A nanobody against an actinomycete phospholipase

The surface that this nanobody covered on its target, a phospholipase from Actinomycetes, consisted of loops and adjoining strands, with acidic side chains set among prolines and other nonpolar residues. None of the binders was made or tested; all structures and binding effects were computed.

Target sequence: MTEHHHHYGTSEPGSVILELGEGIGALVLDAPPDLAGQEIEISPSEGGPRTHSMVRERHTGVRTVYAAVYPVLAAGDYVVWRQDGSQAGQVTIRGGQASRFRWPEVTPAGLA

Starting nanobody: EVQLVESGGGLVQAGGSLRLSCVASGITIDDRSLAWYRQPPGNERDWVATINKYGPNYADSVKGRFTVSRDNAKNTLYLQMNSLEPEDTATYYCWDRSNDIWGQGTLVTVSS

Structure prediction before any mutation:
Amino acid sequence: MTEHHHHYGTSEPGSVILELGEGIGALVLDAPPDLAGQEIEISPSEGGPRTHSMVRERHTGVRTVYAAVYPVLAAGDYVVWRQDGSQAGQVTIRGGQASRFRWPEVTPAGLA
Amino acid sequence: EVQLVESGGGLVQAGGSLRLSCVASGITIDDRSLAWYRQPPGNERDWVATINKYGPNYADSVKGRFTVSRDNAKNTLYLQMNSLEPEDTATYYCWDRSNDIWGQGTLVTVSS
Repeated sequence: MTEHHHHYGTSEPGSVILELGEGIGALVLDAPPDLAGQEIEISPSEGGPRTHSMVRERHTGVRTVYAAVYPVLAAGDYVVWRQDGSQAGQVTIRGGQASRFRWPEVTPAGLA
Repeated sequence: EVQLVESGGGLVQAGGSLRLSCVASGITIDDRSLAWYRQPPGNERDWVATINKYGPNYADSVKGRFTVSRDNAKNTLYLQMNSLEPEDTATYYCWDRSNDIWGQGTLVTVSS
């Protein structure tokens, strides 16, 4: 429980009521490159409002990756939504951590 | 049956322009997420551009030089490539995310 919200720098202006760590985590959603520029919605599994983050091209020094980052999320289980309203999957957010979700391969269970 | 057929590739000198076409059959392209990828010789397939209902998005390497568009009446996706450079040499593919269908590709060779 050490790494927290450092993806977006120190954005704690003024008194922080919420400390990343106590019931607050983050999500890094890894996406295929064709989703760059799209807002990806997630919402609590038990219900609640959706939130969004945009998939952005990111350079890690050695390669290019595509990810959406949700820097402050209440701990709990979340549904990740596709643009057509179907579920892309689920992820658990743990306090004090950056959880990861990898966008599923585009090929469905087409087995033939 | 869903098919994508690319055309418009060829040999062009650096600084030149080409327009690639991708004709779809078996689907309508309206509001679909469609993408252009390219595979340089001896390299992996790289994302170039996507168009979906939210508009176009481009890889950093082609922004300002390439434009993706579609003509729904002709069921055709276009890639206008301007200010071509030798590193743009590749086989260009169109791709339909929903069906995970690729075209066969069209070769673009940019000579100095």

Numbering runs sequentially along each chain, not by an antibody scheme. Residues belong to the binder unless labelled as the target's.

At the start, Trp47, Thr50, Trp95 and Arg97 gathered around target Asp34, while Tyr37 rested on target Pro33. Each step mutated the parent sequence, meaning the best design up to that point.

1. For Asn57Leu, the takeaway was that predicted binding deteriorated sharply. Asn57, in CDR2, had lain against target Ala36 and hydrogen-bonded to its backbone. A leucine side chain cannot make that bond, though its shape may have mattered as much. The variant could not be placed reliably on the target and was dropped.

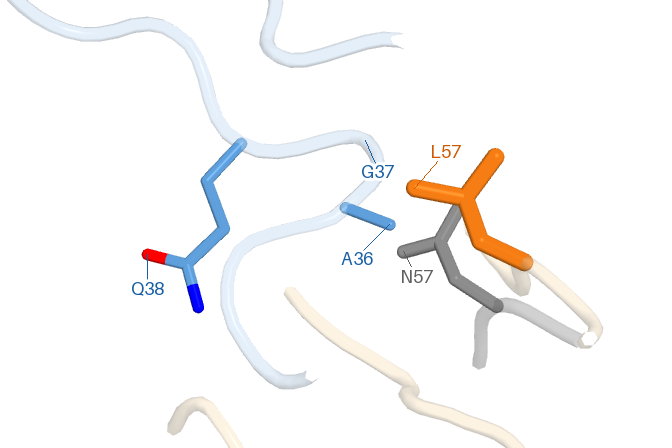
Asn57Leu beside target Ala36, Gly37 and Gln38, with the old side chain gray, the new one orange and target residues blue. Each close-up shows one of several predicted models, with close polar atoms joined by dashes; the text follows the consensus of the predictions, so the two can differ.

2. When Ala35Ile, Thr50Val, Tyr58Arg and Asp100Asn entered the parent sequence, modelled binding was greatly weakened, and no dependable pose emerged. Thr50 had hydrogen-bonded to the backbone of target Asp34, and valine keeps its shape without its hydroxyl. That was only one possible cause, since Asp100 had lain on target Val106 and Thr107, and the other two residues had made light contacts.

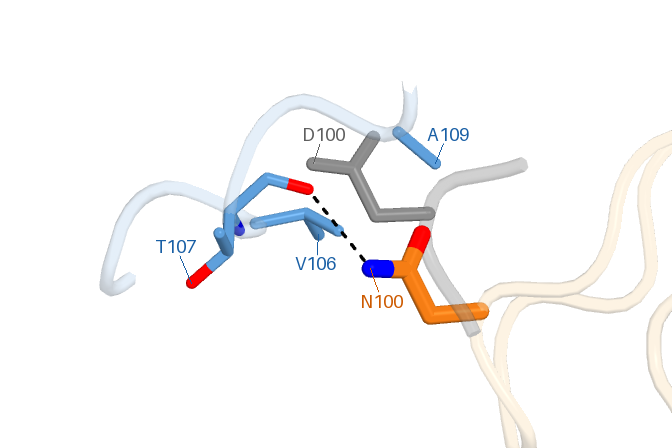
Asp100Asn near target Val106, Thr107 and Ala109.

3. The predicted effect of Thr50Asp, Asn52Ser, Tyr54His and Arg97Leu was much weaker binding. Arg97, in CDR3, had formed a salt bridge with target Asp34. Leucine removed that positive charge while Asp50 added a negative one near the same carboxylate, which plausibly contributed to the lack of a settled pose.

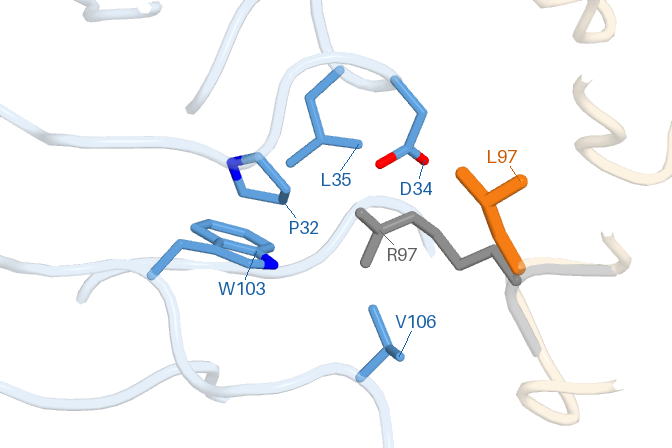
Arg97Leu, overlaid on the parent pose, with target Pro32, Asp34 and Leu35.

4. The computed verdict on Ser33Thr, Thr50Phe, Tyr54Arg and Arg97Glu was severely reduced binding. Glutamate reversed the charge facing target Asp34, and a bulky ring replaced the small hydrogen-bonding Thr50. Repulsion and crowding were both reasonable inferences, but the complex was too uncertain to show either.

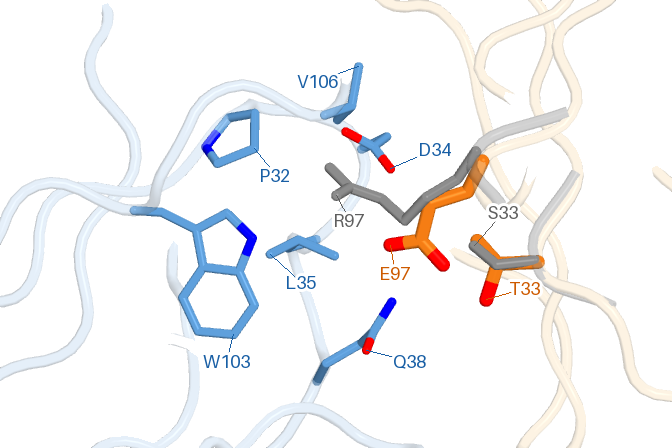
Arg97Glu and Ser33Thr, overlaid on the parent pose, with target Asp34, Leu35 and Gln38.

5. The variant with Asn52Ser and Arg97Lys was predicted to be strongly affinity-lowering, and its position on the target was unresolved. Lysine kept the charge but lacked the flat guanidinium group of Arg97, a residue that had both paired with target Asp34 and leaned on target Leu35. Geometry may therefore have counted, although losing Asn52, near target Gln38, could equally have been responsible.

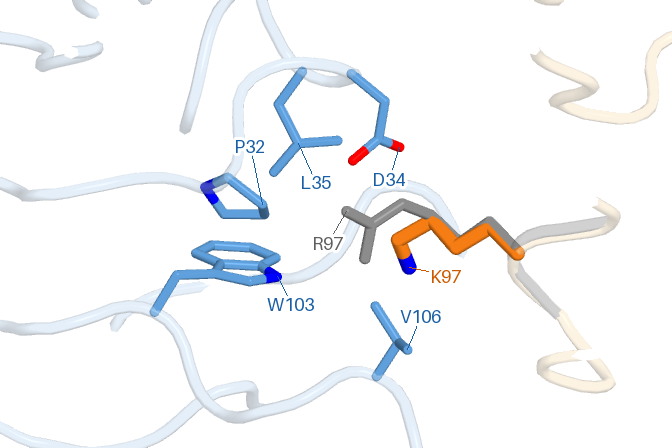
Arg97Lys, overlaid on the parent pose, with target Asp34, Leu35 and Trp103.

6. For Ser33Thr alone, the takeaway was a steep fall in predicted binding. Ser33, in CDR1, had only grazed target Asp34 and Gln38, yet one added methyl group left no credible pose. Those faint contacts did not explain the loss; perhaps branching close to the backbone fitted poorly here.

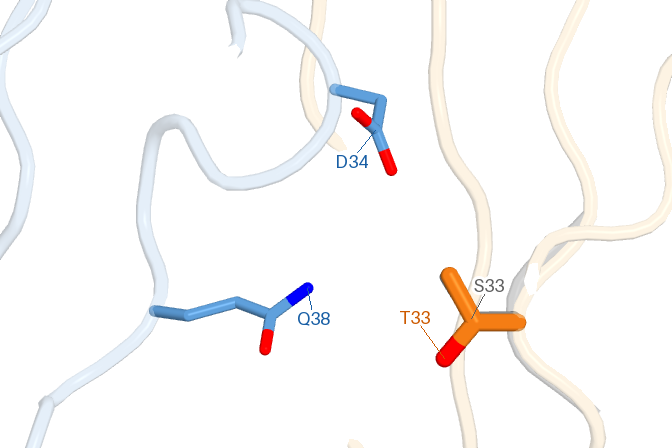
Ser33Thr, overlaid on the parent pose, with target Asp34 and Gln38.

7. When Asn52Asp was introduced into CDR2, computed binding was greatly weakened and the docking became uncertain. Asn52 had just brushed target Gln38. Aspartate is almost the same shape, which suggested that the cost lay in adding negative charge near an acidic surface or in losing the amide's hydrogen-bond donor.

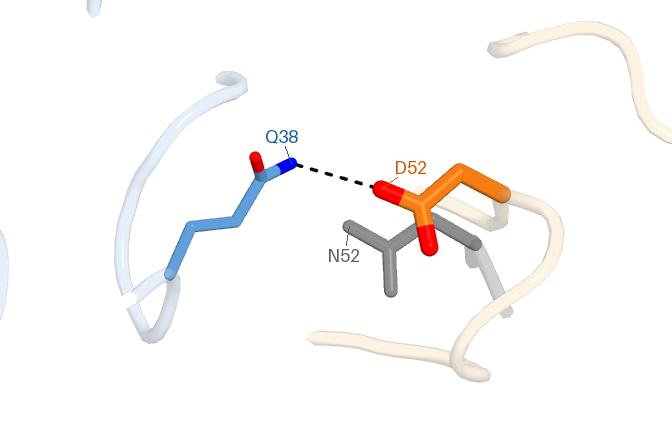
Asn52Asp beside target Gln38.

8. The expected effect of Ser33Phe, Ala35Asp, Tyr54Ser and Arg97Leu was far weaker binding. The set placed a large ring and an acid near target Asp34, removed its salt-bridge partner, and shortened the side chain that had reached target Gln83. No trustworthy complex resulted, and the causes could not be separated.

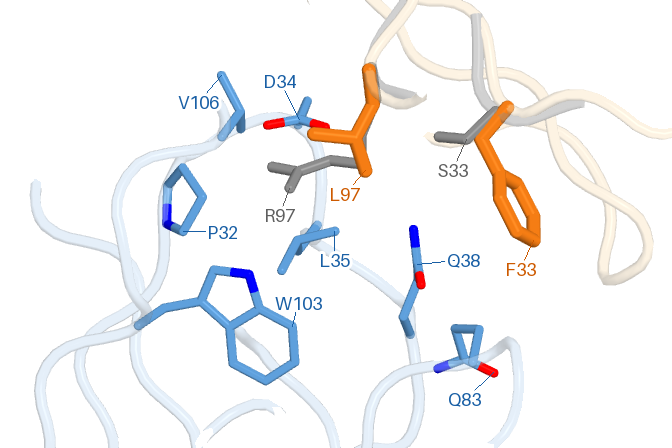
Arg97Leu and Ser33Phe, overlaid on the parent pose, with target Asp34, Leu35 and Gln38.

9. The modelled verdict on Ala35Gly, Thr50Ala, Tyr54Glu and Arg97Gln was heavily reduced binding, again without a defined pose. Target Asp34 lost both the hydroxyl of Thr50 and the charge of Arg97, for which alanine and glutamine were probably poor substitutes. The starting nanobody remained the parent sequence.

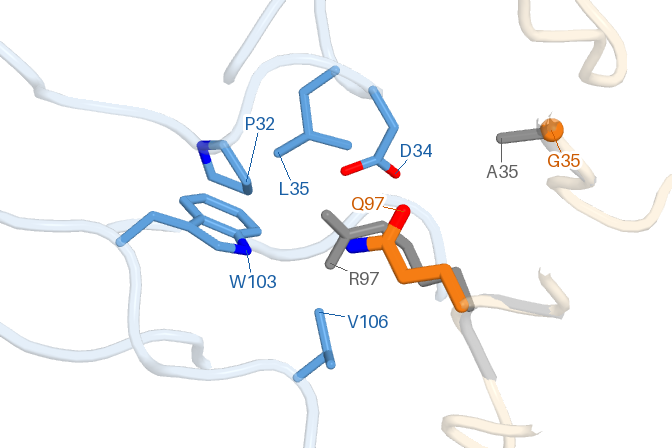
Arg97Gln and Ala35Gly, overlaid on the parent pose, with target Pro32, Asp34 and Leu35.

10. For Ala59Arg, the takeaway was that predicted binding improved. The CDR2 alanine had grazed target Glu57; arginine lightly touched both target Glu57 and Tyr66, and framework Trp102 gained contact with target Pro108. Arg59 formed no salt bridge, so general attraction to the acidic surface was only a possible explanation. The mutation was carried forward.

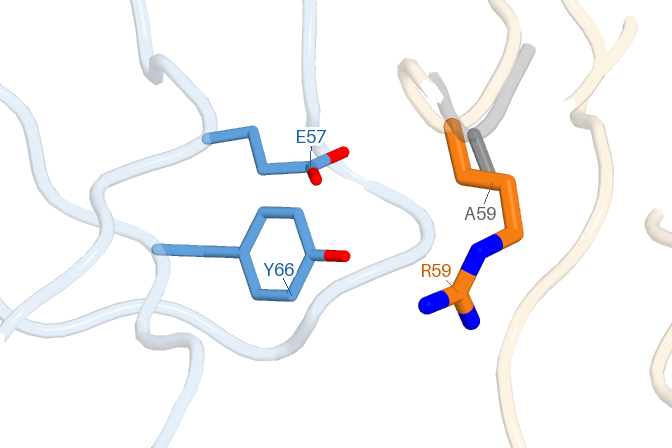
Ala59Arg near target Glu57 and Tyr66.

11. When Ser98Leu was introduced into the new parent sequence, modelled binding was weakened. Neither side chain at this CDR3 position made lasting contact with the target, so the interface offered no explanation. The variant was set aside.

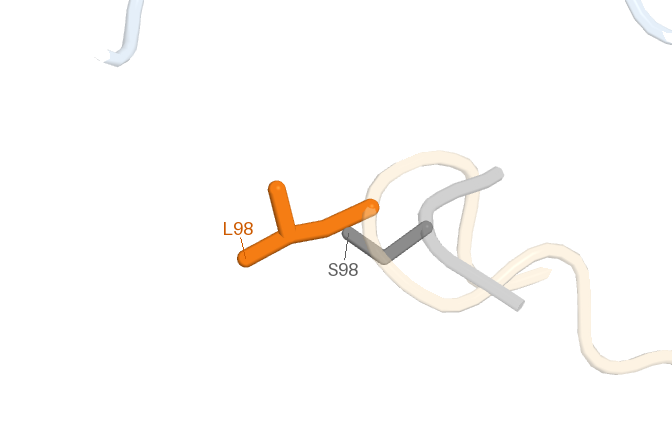
Ser98Leu, with no target residue close enough to be drawn.

12. The predicted effect of Lys53Arg, Tyr54Arg, Asn57Ser and Arg59Glu was much weaker binding, with no reliable placement. Among these CDR2 mutations, Glu59 put a negative charge near target Glu57, and Ser57 may have been too short to reach the backbone of target Ala36. Either could have contributed, and the parent sequence stood.

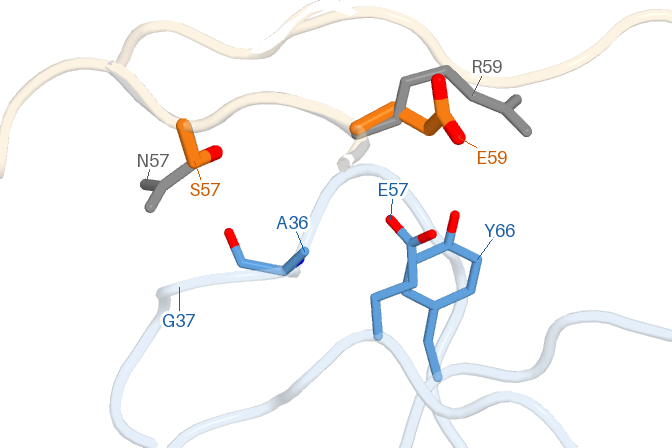
Asn57Ser and Arg59Glu, overlaid on the parent pose, with target Ala36, Gly37, Glu57 and Tyr66.

13. The variant with Asn57Tyr and Asp100Leu was computed to be affinity-lowering and was not kept. Tyr57 gave up the backbone hydrogen bond and spread across target Ala36, Gly37 and Gln38, while Leu100 lost the contact that aspartate had made with target Val106. Gains elsewhere, including a hydrogen bond from Tyr37 to target Asp34, apparently did not compensate.

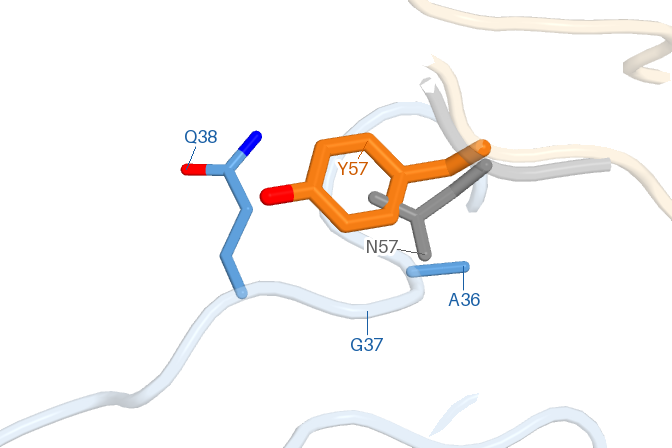
Asn57Tyr beside target Ala36, Gly37 and Gln38.

14. The predicted verdict on Ser33Met was sharply reduced binding, so serine stayed. Where serine had skimmed target Asp34, methionine lay against target Leu35, and Tyr37 gained a hydrogen bond to target Asp34. These added contacts did not account for the loss, although a long nonpolar chain may have been ill suited beside the carboxylate.

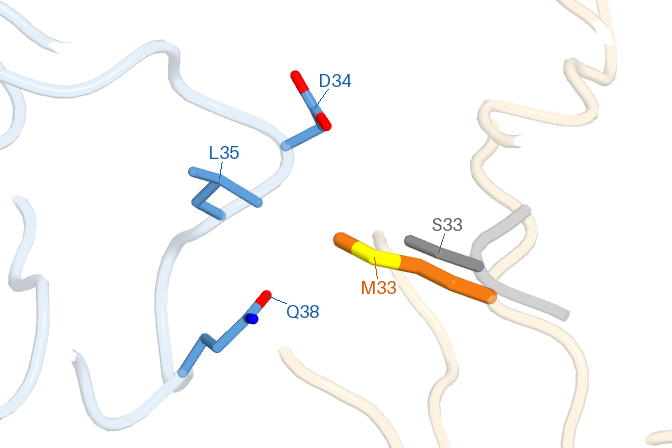
Ser33Met near target Asp34, Leu35 and Gln38.

15. Variant Tyr54Asn was modelled as roughly affinity-preserving. The CDR2 tyrosine had rested on target Gln83 and hydrogen-bonded to it, whereas asparagine scarcely reached it. That contact therefore seemed to contribute little. With no clear gain, the parent sequence was retained.

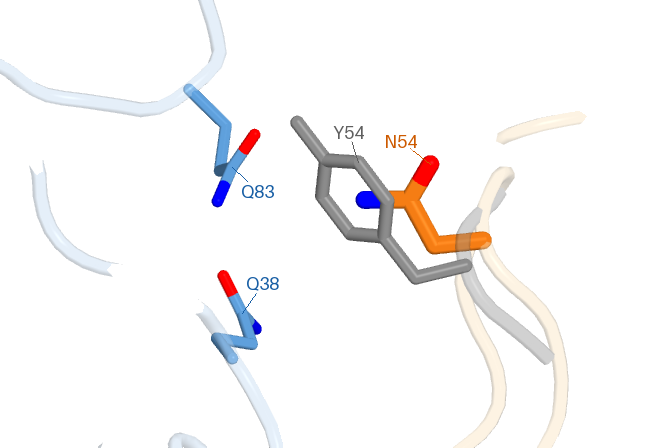
Tyr54Asn near target Gln38 and Gln83.

16. For Ser33Asn, Tyr54Asn, Asn57Tyr and Ser98Leu together, the takeaway was that predicted binding improved, and all four were carried forward. The pose shifted. Asn33 hydrogen-bonded to the backbone of target Asp34, and Asn54 bonded to that of target Gly37 while touching target Met54. Tyr57 covered target Ala36 and Gly37, and Leu98 reached target Asp84. The backbone of target Ala36, formerly held by Asn57, now bonded to Asn52. Tyr37 gained a hydrogen bond to target Asp34, and Lys63 formed a salt bridge with target Glu57 as Asp60 lost its hold there. Three of these mutations had brought no gain in earlier settings, which suggested that their value depended on their neighbours and the new pose. None could be credited individually.

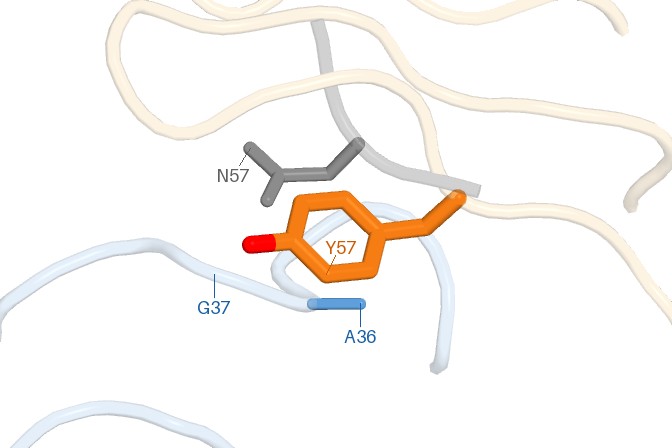
Asn57Tyr beside target Ala36 and Gly37.

17. When Asn33Gln, Thr50Asp, Asn54Asp and Tyr57Phe entered this parent sequence, computed binding was greatly weakened, and the variant, which had no convincing pose, was discarded. Three of the replaced residues had hydrogen-bonded to the target backbone. Lengthening one and turning two into acids probably disturbed those bonds, which depend closely on distance and on an available donor.

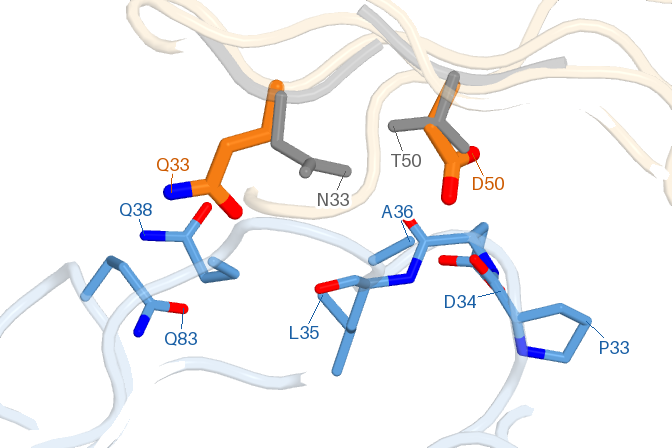
Asn33Gln and Thr50Asp, overlaid on the parent pose, with target Pro33, Asp34, Leu35 and Ala36.

18. The predicted effect of Asn99Arg and Asp100Leu was stronger binding, and both CDR3 mutations were kept. Position 99 made no lasting contact before or after, while Leu100 replaced an acid with a nonpolar side chain against target Val106. Trp95 gained a hydrogen bond to target Asp34, and Trp102 met target Leu111. A better hydrophobic match and a more positive loop were both plausible causes, although step 13 had shown that Leu100 did not always reach the valine.

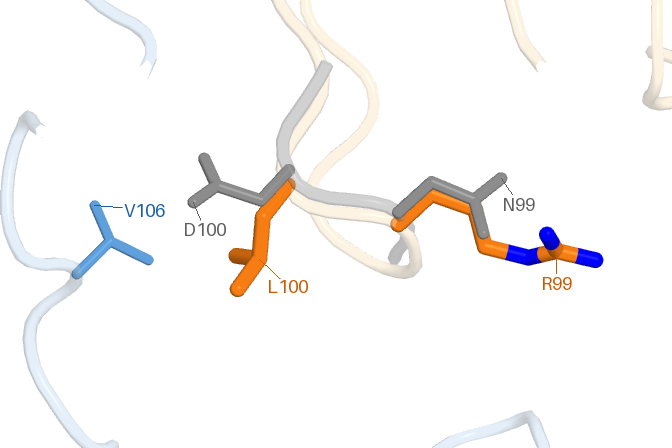
Asp100Leu and Asn99Arg with target Val106.

19. The computed verdict on Asn54Ile was greatly reduced binding, and asparagine stayed. Isoleucine lost the hydrogen bond to the backbone of target Gly37 and the contact with target Met54. Neighbouring Lys53 also lost its salt bridge to target Glu39, and Arg45 left target Leu111. In this pose, Asn54 appeared to anchor its part of CDR2.

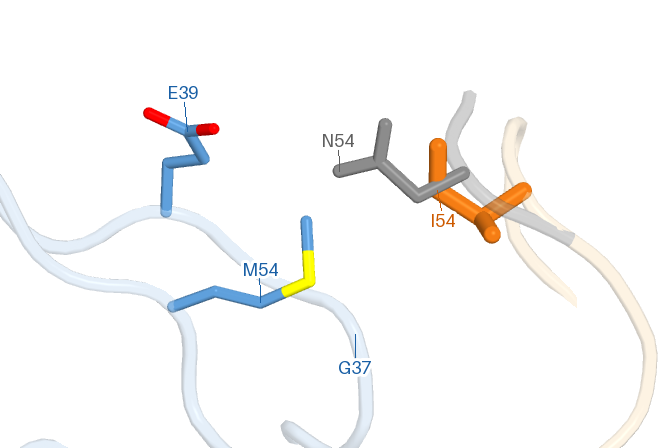
Asn54Ile near target Gly37, Glu39 and Met54.

The best design came from step 18 and was predicted to bind far better than the starting nanobody, with a confidently modelled interface. It carried Ser33Asn, Tyr54Asn, Asn57Tyr, Ala59Arg, Ser98Leu, Asn99Arg and Asp100Leu.

Final sequence: EVQLVESGGGLVQAGGSLRLSCVASGITIDDRNLAWYRQPPGNERDWVATINKNGPYYRDSVKGRFTVSRDNAKNTLYLQMNSLEPEDTATYYCWDRLRLIWGQGTLVTVSS

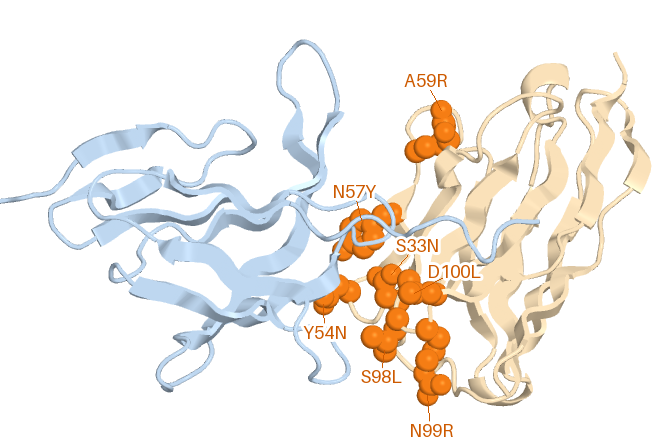
The whole final complex, with the target pale blue, the binder pale orange and the side chains that differ from the start as orange spheres.

The predictions favored a binder built around target Asp34, with Arg97 supplying a salt bridge, Tyr37 and Trp95 supplying hydrogen bonds, and Trp47 lying alongside. They also favored short, neutral polar side chains along the target backbone: Asn33 and Thr50 at target Asp34, Asn52 at target Ala36, and Asn54 at target Gly37. Every variant that replaced Thr50 or Arg97 was predicted to bind far worse, although neither was mutated alone.

Around that centre, the preferred design set aromatic or nonpolar side chains against the target at positions 57, 98 and 100, each adopted only in combination with other mutations. It met the acidic surface with positive charge, through Lys53 at target Glu39 and Lys63 and Arg59 near target Glu57. Single mutations argued against threonine or methionine at 33, aspartate at 52, isoleucine at 54 and leucine at 57. The combined sets argued, less directly, against new acids facing the target.